# An antibody Fv against a bacterial META domain-containing protein

An arginine stands out in the site this antibody Fv faces on its target, a bacterial META domain-containing protein. It sits in a loop and meets both antibody chains, offering a long stalk to pack against and a charged tip for hydrogen bonding. All structures and binding effects described here are computed predictions, with no laboratory measurement behind them.

Target sequence: MKKSLILLSVLAFFGCANTNNVEVAKEVKKLENKEYKISKIIVKDTNKEYSNSSNWSLIIEDNKLGMFVGCNRIFSAIKQENNNIYYENPASTKMMCPNQVMEVENAVASSLTSMQIIENGLENDKVKIIFE

Starting Fv: VH: DVQLQESGPSLVKPSQTLSLTCSVTGDSGNGELWSWIRKFPGNRLEYMGYVTAGDFPRYNPSLKSRISITRDTSKNQYYLDLNSVTTEDTATYYCANYGFEYWGQGTLVTVSA VL: DIVLTQSPATLSVTPGNSVSLSCRASQSLDINLHWYQQKSHESPRLLIKYASIRLSGIPSRFSGSGSGTDFTLSINSVETEDFGMYFCQQQDLRSATFGGGTKLEIK

Predicted starting complex, target first:
């Protein structure tokens, strides 16, 4: 299993005390343009853990995200800033699926405002998505 | 109800580009994905790809270098271009929605010199 | 890629008898497997979604079962209108895969 994560950008501060044109870069986490396989999703409200039993994944291509967690295709334009992903007008296809499939998708869909990029996934106050 | 109709040439010469149109009528649920599927002689079905509402296509990896799927939202039409065809691309071509509940009637395309 | 293997390739049956068609996946799909019928000169028709959910208008003699890697489509008391091709299918974010099909034909 490979994590595809973390652009580290470090700018060395070099110079005198009054130099305003040098920034000390923080570690910047960004997702790469690739498909991330999802191993599990934790729903924080219920503390339930859902393990991938089908072909769950998330794709980043430029400023666009696609996601599949068992039923519908979820997609959104995104911005990646300050170790976060921000979702801009997320949308999905509108199939009705069995309850056991929909439980995971509904939890993810209700959390698409922003998520922090973490070492091996994405996380906010509602869900934690763990990559393979 | 949603209706899908494929249109385009029935005969294409080898090395040319096969270009087909899928016209969609009826209320499609505007978040839908529209896909292309083909059926070869011998009854094998192959999924070709789809395009998202954001004009972001996703293709079967086996076709990636040859295929383009696009759309014109003002006409409610979806397009398939398949480059550099050979006789092995002879098939009946279908468009369908994401859930594959709605299919066009299919159009037979023969690739022949 | 996920491979779906259907068996048998051809099934000859006398109307009134019951049959079972098999689909095996190369990796677990949970219940994300769907069944289609295609009669001669027609488009494919979705019969069963998510292994066991019959679509509205599909006769009750059709049923689906299974999960994981092994799935079955059953037809109780085959009728003459049931002859044709049957496909299983799965899909993920980028693509979909169809099985090779089972031809159901009159004996």
């Amino acid at each position: 299993m490979k994590k595809s994560l973390i652009l580290l950008s470090v700018l060395a501060f070099f110079g005198c005390a009054n130099t305003n044109n040098v920034e000390v870069a923080k570690e910047v986490k960004k997702l790469e343009n690739k498909e991330y396989k999802i191993s599990k999703i934790i729903v924080k409200d219920t503390n339930k853990e859902y393990s991938n039993s089908s072909n769950w994944s998330l794709i980043i291509e430029d400023n666009k995200l696609g996601m599949f967690v068992g039923c519908n295709r979820i997609f959104s334009a995104i911005k990646q800033e300050n170790n976060n992903i921000y979702y801009e007008n997320p949308a999905s296809t509108k199939m009705m699926c069995p309850n056991q499939v929909m439980e995971v998708e509904n939890a993810v869909a209700s959390s698409l405002t922003s998520m922090q990029i973490i070492e091996n996934g994405l996380e906010n106050d509602k869900v934690k998505i763990i990559f393979e | 109800d949603v209706q899908l109709q494929e249109s385009g040439p029935s005969l294409v010469k080898p090395s040319q580009t096969l270009s087909l149109t899928c016209s969609v009528t009826g209320d499609s649920g505007n978040g839908e994905l529209w896909s292309w599927i083909r059926k070869f002689p011998g009854n094998r079905l192959e999924y070709m790809g789809y395009v998202t509402a954001g004009d972001f296509p996703r293709y079967n990896p086996s076709l990636k270098s040859r295929i383009s799927i696009t759309r014109d939202t003002s006409k409610n039409q979806y397009y398939l271009d398949l480059n550099s065809v050979t006789t092995e691309d002879t098939a009946t071509y279908y468009c369908a929605n994401y859930g594959f509940e709605y299919w066009g009637q299919g159009t037979l395309v023969t690739v022949s010199a | 890629d996920i491979v779906l293997t259907q068996s048998p390739a051809t099934l000859s049956v006398t109307p009134g008898n019951s049959v079972s068609l098999s689909c095996r996946a190369s990796q677990s799909l949970d219940i994300n497997l769907h069944w289609y019928q295609q009669k001669s000169h027609e488009s494919p028709r979705l019969l069963i979604k998510y292994a066991s959910i019959r679509l509205s208008g599909i006769p009750s003699r059709f049923s689906g079962s299974g999960s994981g890697t092994d799935f079955t489509l059953s037809i109780n008391s085959v009728e003459t209108e049931d002859f044709g091709m049957y496909f299983c299918q799965q899909q993920d974010l980028r693509s979909a895969t169809f099985g090779g099909g089972t031809k159901l034909e009159i004996k």

Numbering runs sequentially along each chain rather than by an antibody convention. Binder residues are labelled heavy-chain or light-chain, and all substitutions are in the binder. The arginine, target R73, initially meets heavy-chain L33 and Y98 and the backbone of light-chain D92. Each variant is compared with the parent sequence, meaning the best design so far.

1. Light-chain I31Q/L93I changes a CDR-L1 residue with no steady target contact and a CDR-L3 leucine resting on target L58, I59, G66, M67 and F68. Under these substitutions, predicted affinity goes down, and the parent sequence stays. The variant cannot be placed reliably on the target, so contacts do not explain the loss or assign it to either substitution.

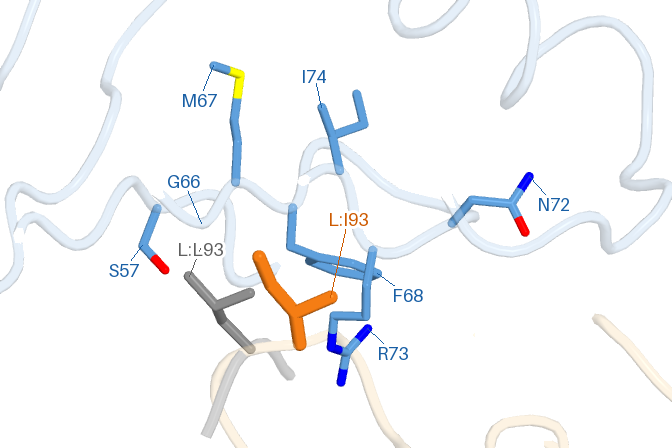
Light-chain L93I, overlaid on the parent's pose near target G66, M67 and F68, with the old side chain gray, the new one orange and target residues blue. In every panel, a dashed line is a polar contact in that particular model; some don't hold up in repeat predictions, and the text doesn't count them.

2. Heavy-chain G54L adds a side chain to a CDR-H2 glycine whose backbone hydrogen-bonds to target K64. If it is introduced, binding is expected to stay about the same, so it is not kept. The leucine lies against target F75 and S76, while heavy-chain A53 leaves F75. Heavy-chain Y50 and R58 also pick up target R73 and E61, respectively. The gains and losses may roughly cancel.

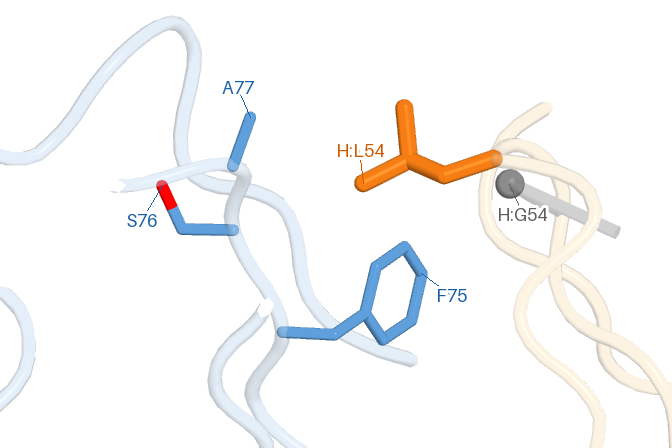
Heavy-chain G54L beside target F75, S76 and A77.

3. Heavy-chain Y98H/light-chain S95T alters both CDR3 loops. The tyrosine lies against target N72, R73, T93 and M95, hydrogen-bonding to R73 and the C71 backbone, while the serine only grazes R73. If this pair is engineered in, the target is predicted to find the Fv a tighter partner, and both substitutions are carried forward. The histidine retains packing with target R73, T93 and M95 and hydrogen-bonds to T93, and the threonine backbone bonds to R73. Heavy-chain Y50 now meets target R73 and heavy-chain R58 forms a salt bridge with target E61, although heavy-chain G54 loses its backbone bond. A smaller polar ring may suit these loops, but neither substitution can be credited alone.

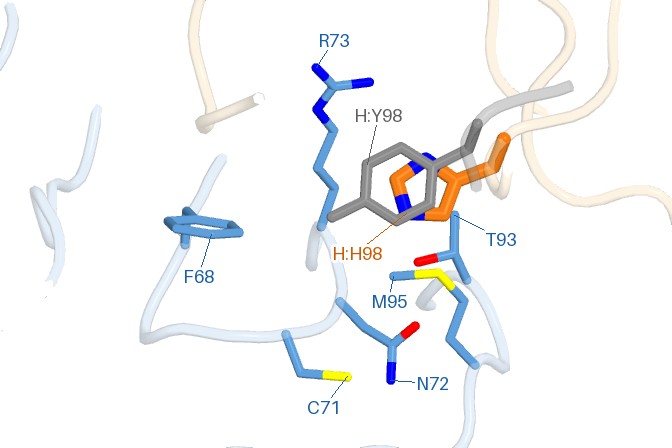
Heavy-chain Y98H among target C71, R73, T93 and M95.

4. Heavy-chain G54L is made in the new parent sequence, where the glycine just brushes target F75. With it, the Fv is predicted to bind more avidly, and the leucine is kept. It again covers target F75 and S76, while heavy-chain F56 shifts from target F75 to E61 and the light-chain L93 backbone bonds to target R73. The glycine had already lost its bond to target K64, so the added hydrophobic packing may now cost less than in variant 2. A substitution's value can depend on its background.

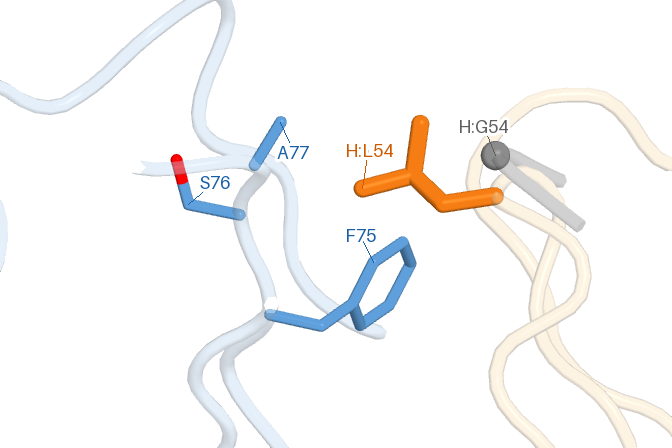
Heavy-chain G54L with target F75, S76 and A77.

5. Heavy-chain L54F puts an aromatic ring in place of the leucine on target F75 and S76. In this variant, the modelled interaction is weakened, and leucine stays. The phenylalanine touches target F75 and A91 and makes a backbone bond to K64, but gives up S76. Light-chain L93 also loses its bond to target R73. The rigid ring may fit this surface less comfortably, despite the contacts it adds.

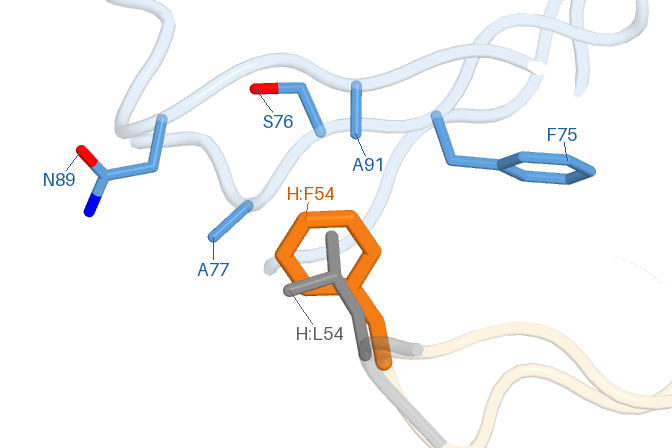
Heavy-chain L54F near target F75, S76 and A91.

6. Light-chain Q91V shortens a CDR-L3 residue in glancing contact with target F68, R73 and M95. Under this substitution, computed affinity goes up, and valine joins the parent sequence. It only skims target F68 and R73, so the contacts offer no clear explanation. One possibility is that a compact, branched side chain steadies the loop.

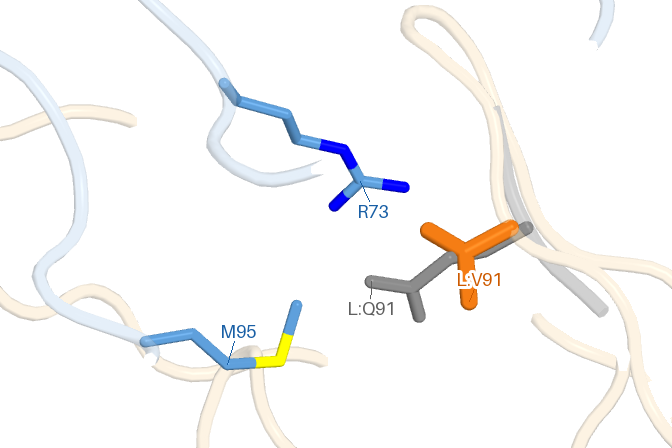
Light-chain Q91V beside target R73 and M95.

7. Light-chain D30N/L93I changes an aspartate that touches target S53 and bonds to it backbone to backbone, along with the leucine on target L58, I59 and G66 through F68. If both are introduced, binding is predicted to weaken, and neither is kept. The asparagine still touches target S53 but lacks the bond, the isoleucine trades target L58 for S57, and light-chain D92 loses packing against target N55 and F68. Isoleucine branches nearer the backbone and may unsettle CDR-L3. That would fit variant 1 too, although neither variant isolates it.

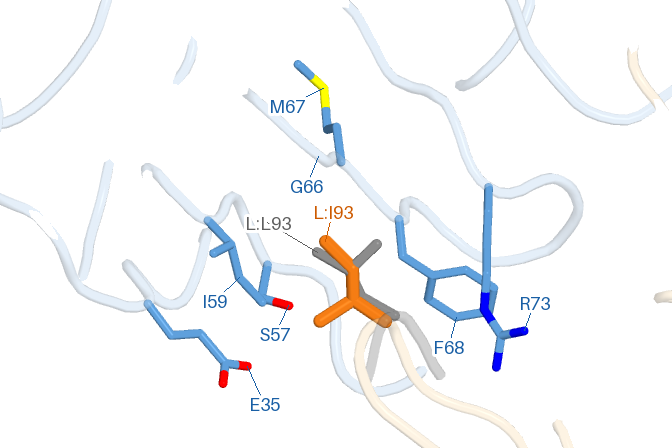
Light-chain L93I among target S57, I59, M67 and F68.

8. Light-chain T95W enlarges a CDR-L3 residue whose backbone bonds to target R73. If it is engineered in, the target is expected to find the Fv a looser partner, so threonine remains. The backbone bond survives, but hydrogen bonds from heavy-chain H98 to target C71 and from light-chain N32 to target S54 disappear. The bulky indole may be displacing neighbouring loops.

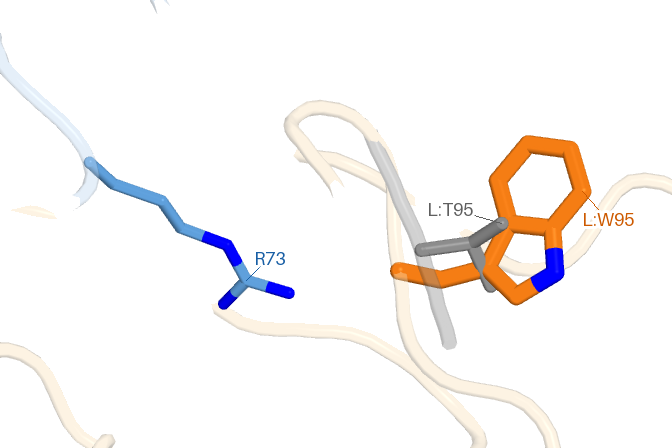
Light-chain T95W next to target R73.

9. Light-chain V91Y/D92L replaces the valine skimming target F68 and R73 and the adjacent aspartate. That aspartate rests on target N55 and F68, hydrogen-bonding to N55 and, through its backbone, to R73. With this pair, the Fv is predicted to bind far less avidly, and the parent sequence stands. The tyrosine reaches target M95 and makes a backbone bond to R73, while the leucine touches S54 and F68 but makes neither of the aspartate's bonds. Heavy-chain Y47 and Y50 lose target R73, and heavy-chain H98 loses its bond to target C71. Crowding and lost polar pairing could both contribute.

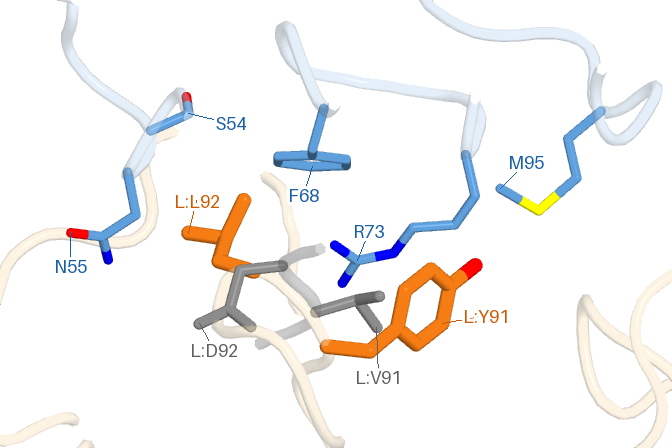
Light-chain V91Y/D92L with target S54, N55, F68, R73 and M95.

10. Heavy-chain G29D/L33N changes two CDR-H1 residues, a glycine without a lasting target contact and a leucine against target T93. In this variant, the modelled interaction is preserved, and the parent sequence is retained. The aspartate just reaches target K94, while the asparagine keeps T93 and hydrogen-bonds to R73. The new bond may only repay the cost of taking a polar group out of water.

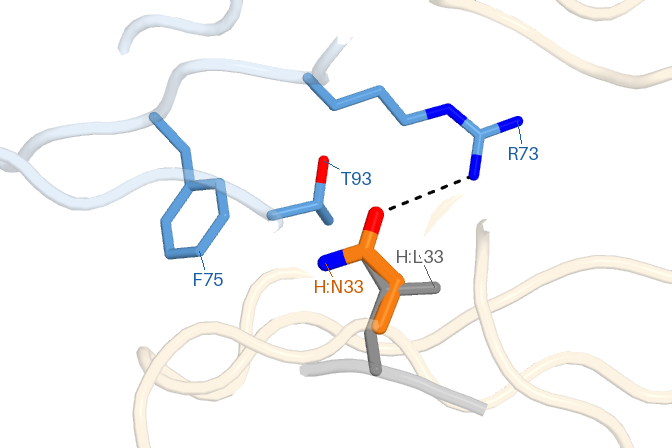
Heavy-chain L33N near target R73, F75 and T93.

11. Heavy-chain R58F/light-chain D92I makes two charged residues hydrophobic. The CDR-H2 arginine lies on target I59 and pairs with E61, and the aspartate engages target N55, F68 and R73. Under these substitutions, predicted affinity falls steeply, and both are dropped. No dependable bound arrangement emerges. Loss of polar pairing on both chains is a plausible cause, but their shares cannot be separated.

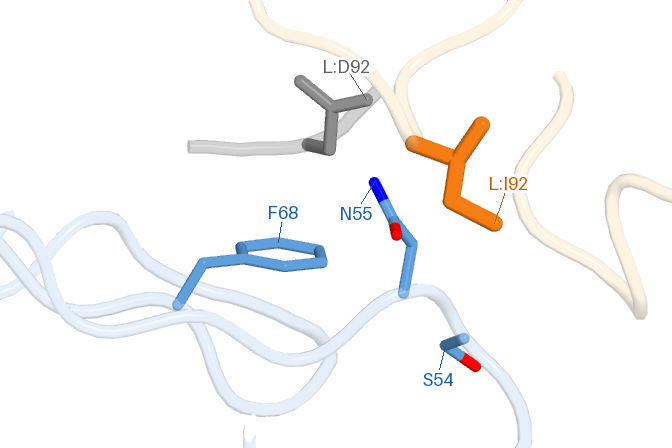
Light-chain D92I with target S54, N55 and F68.

12. Heavy-chain H98L replaces the histidine that now bonds to the target C71 backbone and sits against R73, T93 and M95. If it is introduced, binding is expected to weaken, so histidine stays. The leucine keeps only target R73, and heavy-chain Y47 loses its hydrogen bond to that arginine. The position seems to suit a flat ring able to hydrogen-bond, something both tyrosine and histidine supply.

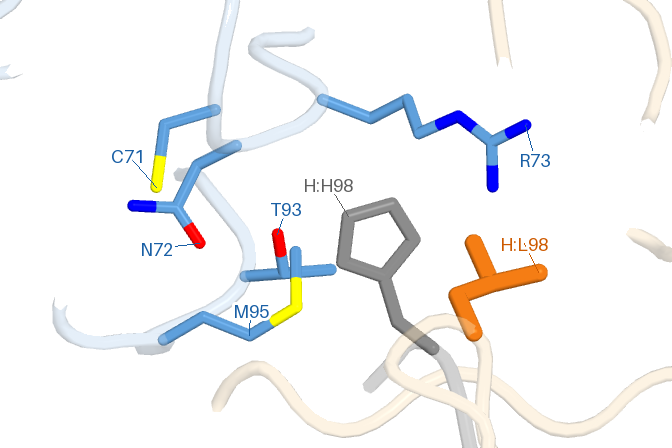
Heavy-chain H98L among target C71, R73, T93 and M95.

13. Heavy-chain D55N neutralizes a CDR-H2 aspartate in faint contact with target K64. If it is engineered in, the target is predicted to find the Fv an essentially unchanged partner, and the parent sequence stays. The asparagine has no consistent target contact, suggesting that the charge here contributes little.

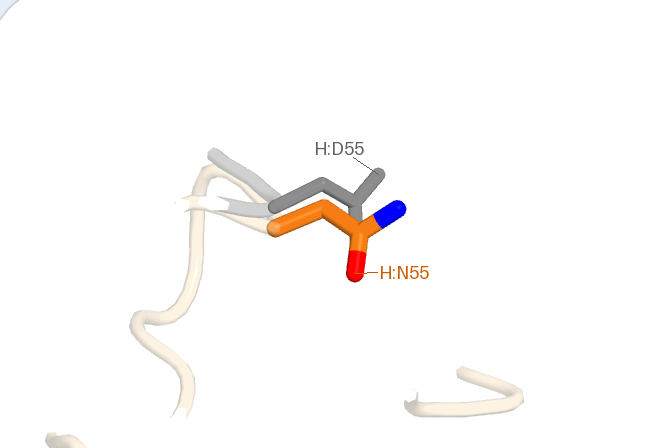
Heavy-chain D55N, with no target residue near enough to be drawn.

14. Heavy-chain R58G removes the side chain that rests on target I59 and forms the salt bridge with E61. With it, the Fv is expected to bind less avidly, and arginine is retained. The glycine holds no target contact. Heavy-chain F56 picks up target I59 and G66, and the heavy-chain L54 backbone bonds to target K64, but these apparently cannot replace the arginine's charge and reach.

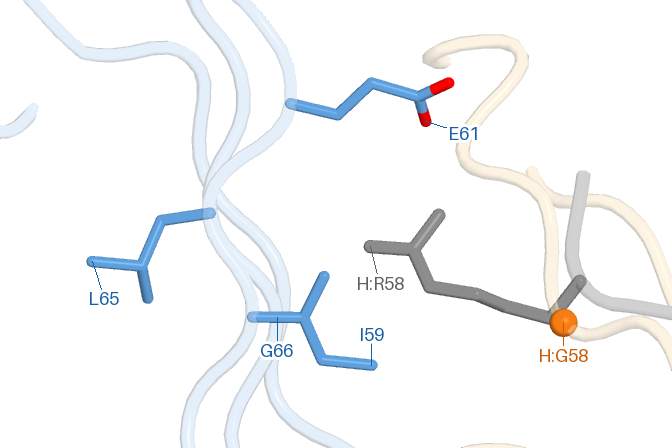
Heavy-chain R58G near target I59, E61 and G66.

The best design overall is variant 6, carrying heavy-chain G54L/Y98H and light-chain Q91V/S95T. It is predicted to bind far better than the starting Fv, with moderate confidence in the modelled interface.

Final Fv: VH: DVQLQESGPSLVKPSQTLSLTCSVTGDSGNGELWSWIRKFPGNRLEYMGYVTALDFPRYNPSLKSRISITRDTSKNQYYLDLNSVTTEDTATYYCANHGFEYWGQGTLVTVSA VL: DIVLTQSPATLSVTPGNSVSLSCRASQSLDINLHWYQQKSHESPRLLIKYASIRLSGIPSRFSGSGSGTDFTLSINSVETEDFGMYFCQQVDLRTATFGGGTKLEIK

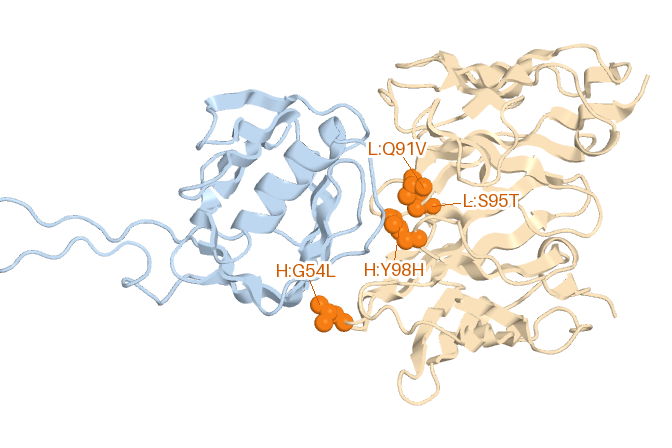
The whole final complex, with the target pale blue, the binder pale orange and side chains that differ from the start as orange spheres.

The predictions favor a binder that surrounds target R73 using both chains. Heavy-chain Y47, Y50 and H98 supply side-chain contacts, while light-chain D92 and T95 supply backbone hydrogen bonds. Heavy-chain position 98 does better with a polar ring than with leucine, and light-chain positions 91 and 95 suit compact residues such as valine and threonine.

Farther out, the predictions favor leucine at heavy-chain 54 against target F75 and S76, once the heavy-chain H98 and light-chain T95 pair is present, and arginine at heavy-chain 58 opposite target E61. They also support keeping light-chain D92 for target N55 and light-chain L93 for the hydrophobic strand surface, though that evidence comes from paired substitutions. Heavy-chain positions 29, 33 and 55 tolerate the polar replacements tried. The changes to avoid, on these predictions, are bulky aromatics at heavy-chain 54, light-chain 95 and possibly light-chain 91, and nonpolar replacements for the side chains that pair with target E61, C71 and probably N55.